# Mutating a nanobody against a Burkholderiales esterase-family protein

The target was a phospholipase/carboxylesterase/thioesterase domain-containing protein from Burkholderiales, possibly a single domain of it.

Target sequence: MIRFLAQLQSAYDIDPQKTVISGFSQGGILSASVALSAPECVAGFGVLSGRILPELEPHLAGTERLAKLRGFIGHGECDSKLPVTWAQRSDRLLDELGVAHLTRLYPIDHEISAAMQADFLQWLQGVTKAH

Starting nanobody (VHH) sequence: QVQLQESGGGLVQAGGSLRLSCKASGITFSDSVTTWYRQAPGKERELVALILIPGATYTVDSVKGRFTISRDNVQNTVYLEMNNLKPEDTAVYYCNAWSRRTVLFYWGQGTQVTVSS

Residues are numbered sequentially along each chain, without an antibody numbering scheme. All structures and binding outcomes here were computed, and none was measured.

The site was largely hydrophobic. The binder's CDR3 lay against target I14, I21, L30, V34, A38 and C41, while CDR2 covered a more polar patch that included target S37, R51, L53, E55, L56 and H59. Each step was compared with the baseline, the best design up to that point.

## Step 1: P54G+A56T

Assuming the binder acquired P54G+A56T, the complex was predicted to be less stable. In CDR2, P54 had no steady contact and A56 rested against target H59. The mutant could not be placed reliably, so its contacts were unknown. Glycine may have loosened the loop, but the two mutations could not be separated.

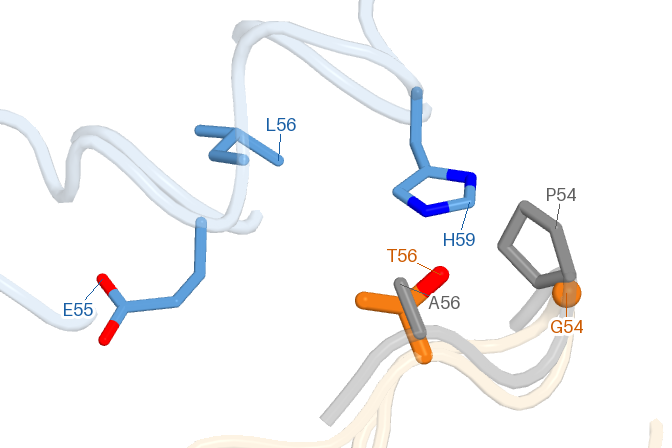
Binder P54G+A56T near target E55, L56 and H59, with old side chains gray, new ones orange and target residues blue. The close-ups each come from a single predicted structure, whose polar contacts are dashed; the text goes by what most predictions agree on, which may be fewer bonds.

## Step 2: V103A+F105T

Once V103A+F105T was introduced, the modelled interaction weakened. In CDR3, V103 had touched target I14, and F105 had lain against target I21 and L30. No trustworthy pose emerged, though shrinking both side chains plausibly left this greasy surface poorly covered.

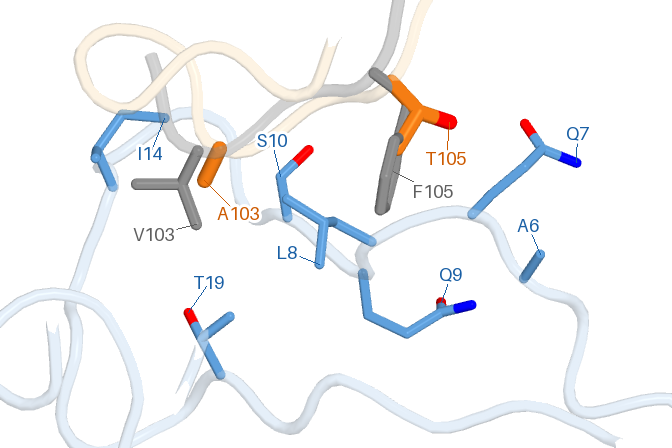
Binder V103A+F105T with target residues including L8, I14 and T19.

## Step 3: L104Y

Following L104Y, the computed complex was less stable. This CDR3 leucine had only grazed target Q9, and the tyrosine variant's placement was uncertain, so the contacts did not explain the loss.

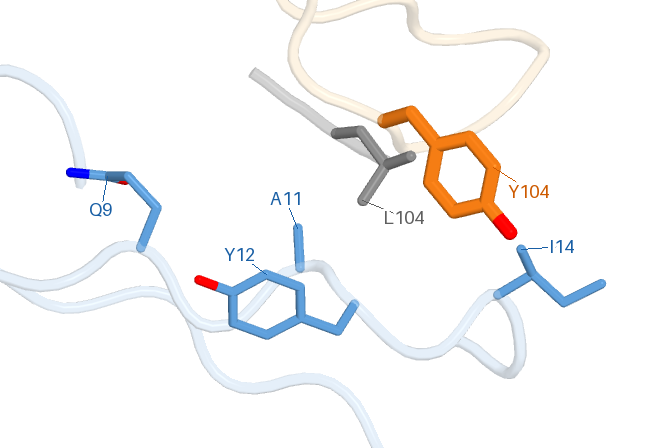
Binder L104Y beside target Q9, A11, Y12 and I14.

## Step 4: Y58M

With Y58M in the binder, binding was predicted to weaken. In CDR2, Y58 had hydrogen-bonded to target R51 and leaned on target L53 and E55. Methionine offered a flexible chain in place of the ring and hydroxyl, but without a dependable pose the cause stayed open.

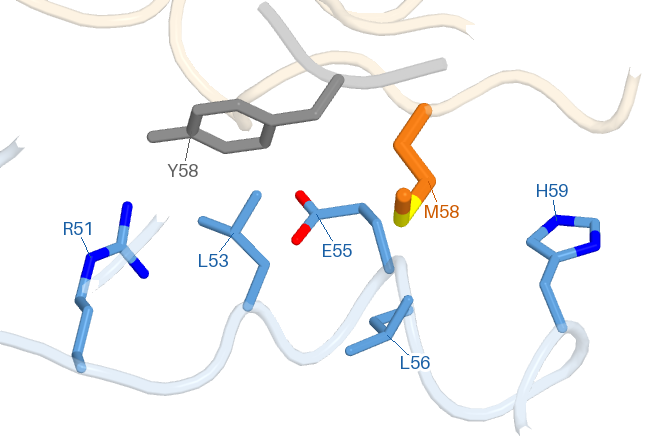
Binder Y58M near target R51, L53 and E55.

## Step 5: W98Y

Assuming the binder took on W98Y, a less stable complex was expected. The CDR3 tryptophan had covered target V34, A38 and C41. The mutant's position was unresolved, although tyrosine's hydroxyl may have been unwelcome among these nonpolar side chains.

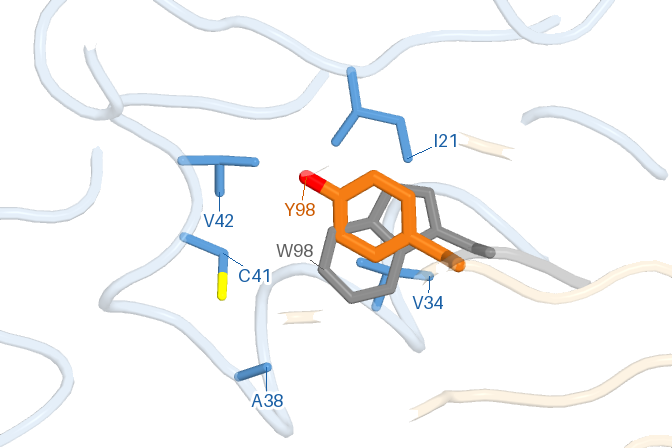
Binder W98Y with target I21, V34, A38 and C41.

## Step 6: F105V

Once F105V was made, the predicted interaction weakened, again with no reliable pose. Valine was still hydrophobic but probably too short to replace the ring against target I21 and L30, consistent with the threonine in step 2.

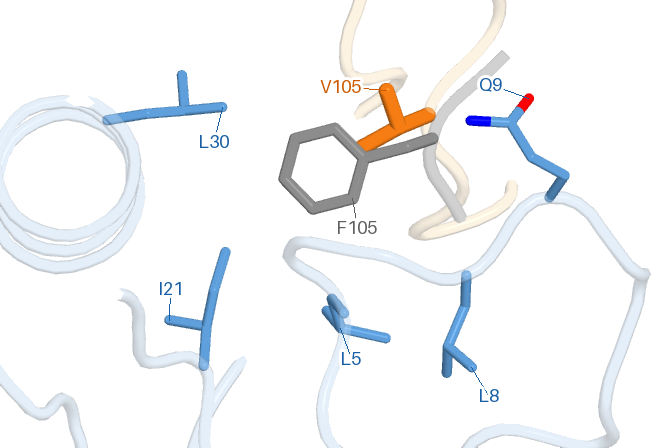
Binder F105V near target L5, I21 and L30.

## Step 7: A56I+W98F

Following A56I+W98F, the modelled complex was less stable. The pair added bulk beside target H59 and reduced the ring facing target V34, A38 and C41. The binder could not be positioned with confidence, and neither mutation could be blamed individually.

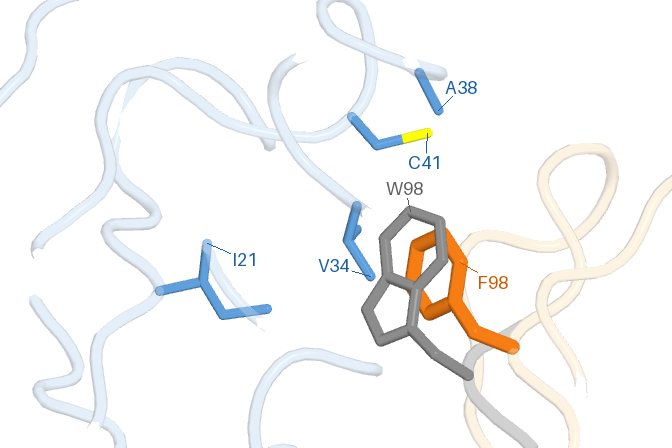
Binder W98F with target I21, V34, A38 and C41.

## Step 8: A56I+V103L

With A56I+V103L introduced, predicted binding stayed about the same. Binder I56 met target H59 as alanine had. Binder L103 kept target I14 and also reached P16 and C41, yet the wider contact brought no net gain. The starting design remained the baseline.

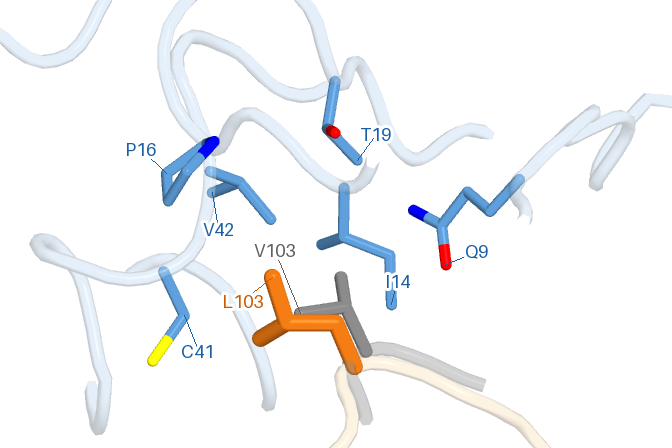
Binder V103L among target I14, P16, T19 and C41.

## Step 9: Y58V

Assuming the binder acquired Y58V, the complex was predicted to be far more stable. Valine gave up tyrosine's contacts with target R51 and L53, kept E55 and gained L56. The pose shifted, bringing binder E46 against target Q26, binder L47 against target L30 and binder L52 against target H59.

A compact, branched side chain apparently let the binder settle in a way that the longer tyrosine and methionine had not. A hydrogen bond can thus be worth less than the overall fit. This design became the baseline.

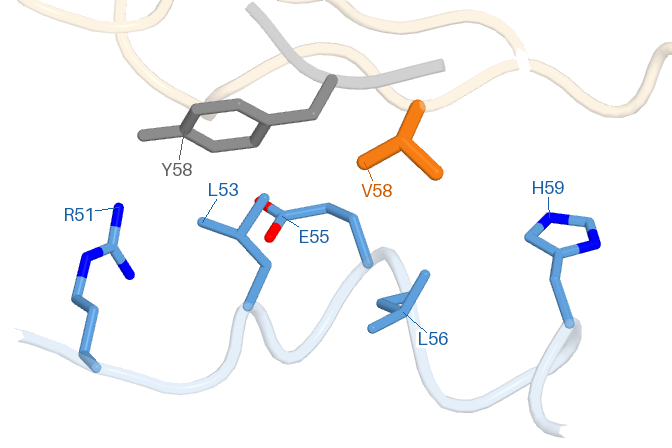
Binder Y58V near target R51, L53, E55 and L56.

## Step 10: A56T+L104Q

Once A56T+L104Q was introduced, the computed interaction weakened. Binder T56 still met target H59, but binder L52 lost that contact. Binder L104, which in this baseline rested on target S10, became a glutamine with no steady partner. Either polar substitution could have been responsible.

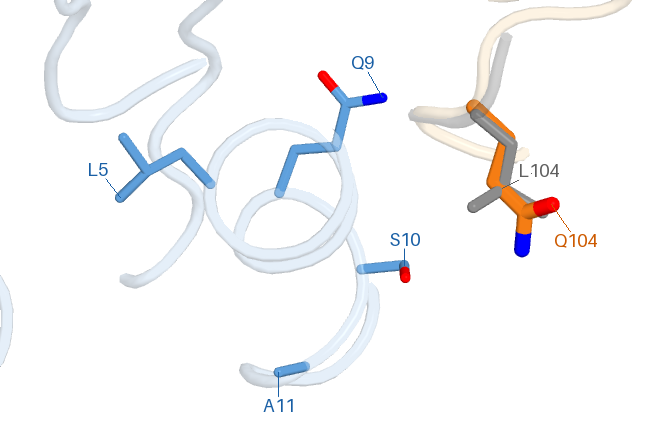
Binder L104Q beside target Q9, S10 and A11.

## Step 11: N96S

Following N96S, the modelled complex was about equally stable. The CDR3 asparagine had only brushed target L30, and serine made no lasting contact. Binder L47 also left target L30, suggesting that neither contact contributed much. The mutation was not kept.

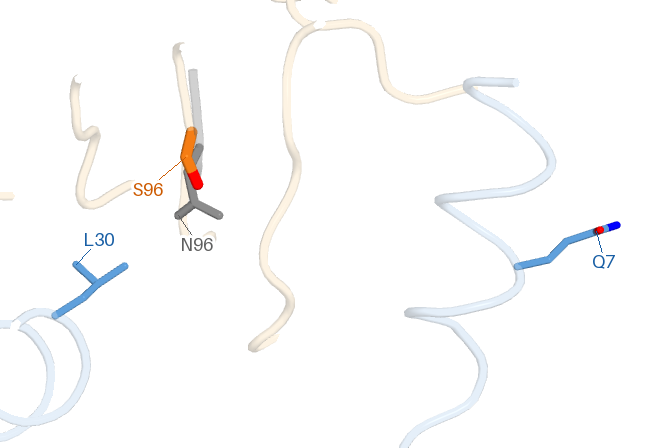
Binder N96S near target Q7 and L30.

## Step 12: V33A+A56L

With V33A+A56L in the binder, binding was expected to weaken. In CDR1, alanine scarcely reached target V34, which valine had packed against, while the new leucine stayed on target H59.

The pose moved. Binder L52 gained target S33 and V34, and binder E44 gained target K81, but framework residues Y37, E46 and L47 lost their packing on target Q26 or L30. The exchange seemed unfavorable, whichever mutation drove it.

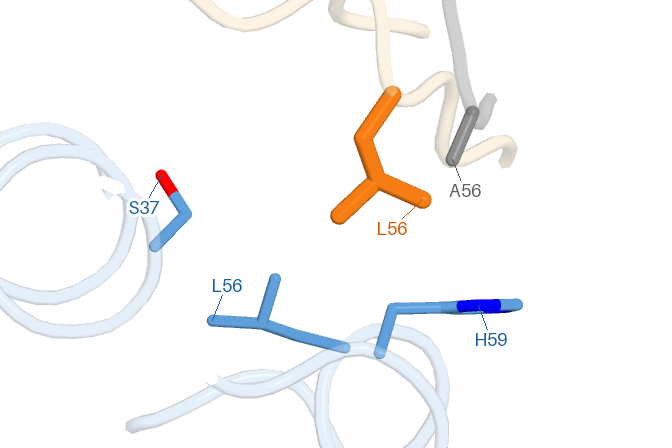
Binder A56L with target S37, L56 and H59.

## Step 13: P54E+V103L

Assuming the binder took on P54E+V103L, a more stable complex was predicted. Binder E54 lightly touched target S37 and R65, where proline had no steady partner. Binder L103 kept target T19 but lost I14, and the contacts gained by binder E46, L47 and L52 in step 9 disappeared.

Attraction between glutamate and arginine may have helped, but the contacts did not account for the gain, and neither mutation was tested alone. Both entered the baseline.

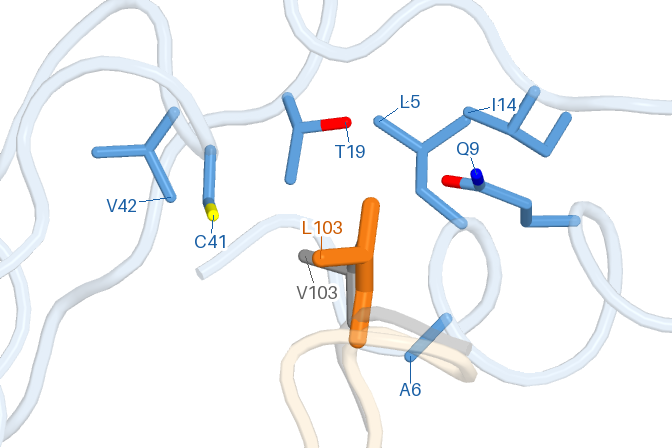
Binder V103L among target I14, T19, C41 and V42.

## Step 14: L52T+N96Y

Once L52T+N96Y was introduced, the modelled interaction weakened. In CDR2, threonine kept target S37 but lost target L56, and binder Y96 found no steady partner. A new salt bridge between binder E54 and target R65 did not compensate. The lost leucine-to-leucine packing was a plausible cause, though unproven.

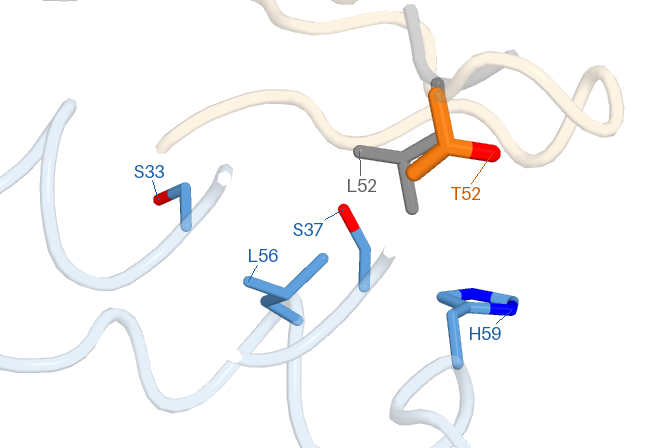
Binder L52T near target S33, S37, L56 and H59.

## Step 15: T57D+W98F

Following T57D+W98F, the computed complex was more stable. In CDR2, D57 skimmed target H59 just as threonine had. Binder F98 preserved tryptophan's contacts with target V34 and C41, and binder L103 gained target C41.

The smaller ring may have made room for that leucine without adding tyrosine's hydroxyl. However, W98F had also been part of the weaker pair in step 7, so its effect may have depended on context, and T57D could have supplied the gain. Both were carried forward.

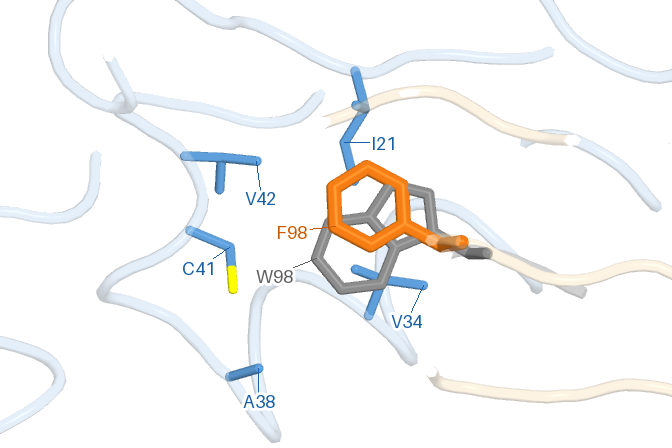
Binder W98F against target V34, A38 and C41.

## Step 16: R100M

With R100M introduced, binding was predicted to weaken sharply. The CDR3 arginine had only just reached target C41, whereas methionine packed against target A38 and C41. Binder L47, L52 and F98 also gained contacts, with target L30, H59 and I21 respectively. These additions did not explain the result. Arginine's charge or its effect on loop shape may have mattered, and it was retained.

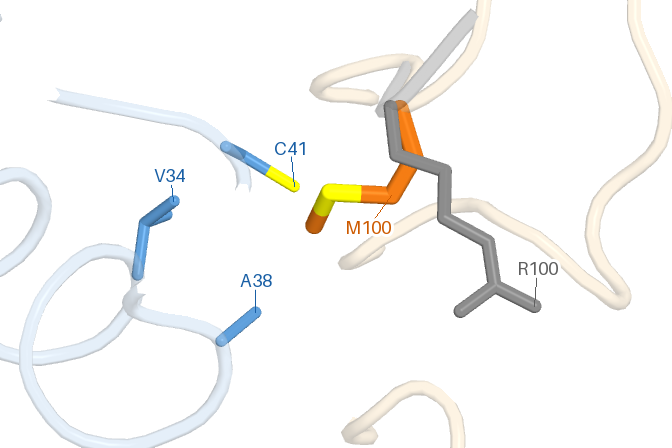
Binder R100M beside target V34, A38 and C41.

## The resulting design

The best design came from step 15 and carried P54E+T57D+Y58V+W98F+V103L. Its interface was modelled with confidence, and its predicted binding was far better than that of the starting nanobody.

Final sequence: QVQLQESGGGLVQAGGSLRLSCKASGITFSDSVTTWYRQAPGKERELVALILIEGADVTVDSVKGRFTISRDNVQNTVYLEMNNLKPEDTAVYYCNAFSRRTLLFYWGQGTQVTVSS

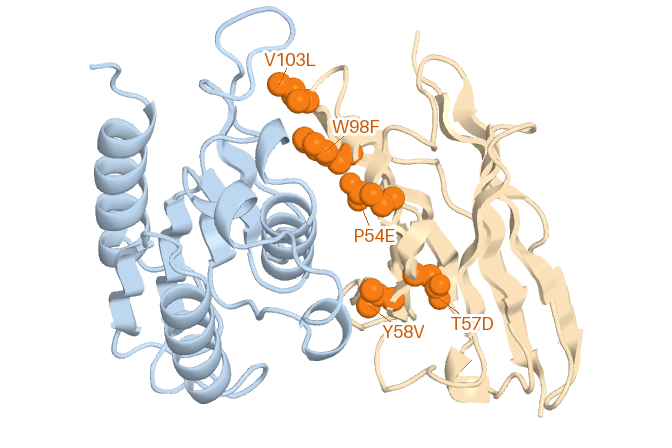
The final complex, with the target pale blue, the binder pale orange and side chains differing from the start as orange spheres.

## What the target wanted from a binder

The predictions favored hydrophobic coverage from CDR3. Binder F105 spanned target L5, I21, L30 and V34, binder F98 covered target V34 and C41, and binder L103 reached target I14, P16, T19 and C41. Binder V33 added packing on target V34.

In CDR2, they favored a compact valine at 58 against target E55 and L56, the clearest single gain, alongside L52 on target S37 and L56. Alanine sufficed at 56 against target H59. Acidic residues at 54 and 57 appeared in improved designs, but only in paired mutations. In the framework, binder Y37 and L47 made hydrogen bonds with target Q26, while binder D61 made a backbone hydrogen bond with target E55 despite their like charges.

The predictions disfavored a small side chain at binder position 105, tyrosine at 98 or 104, and methionine at 58 or 100. Extra contacts alone were a poor guide to predicted binding.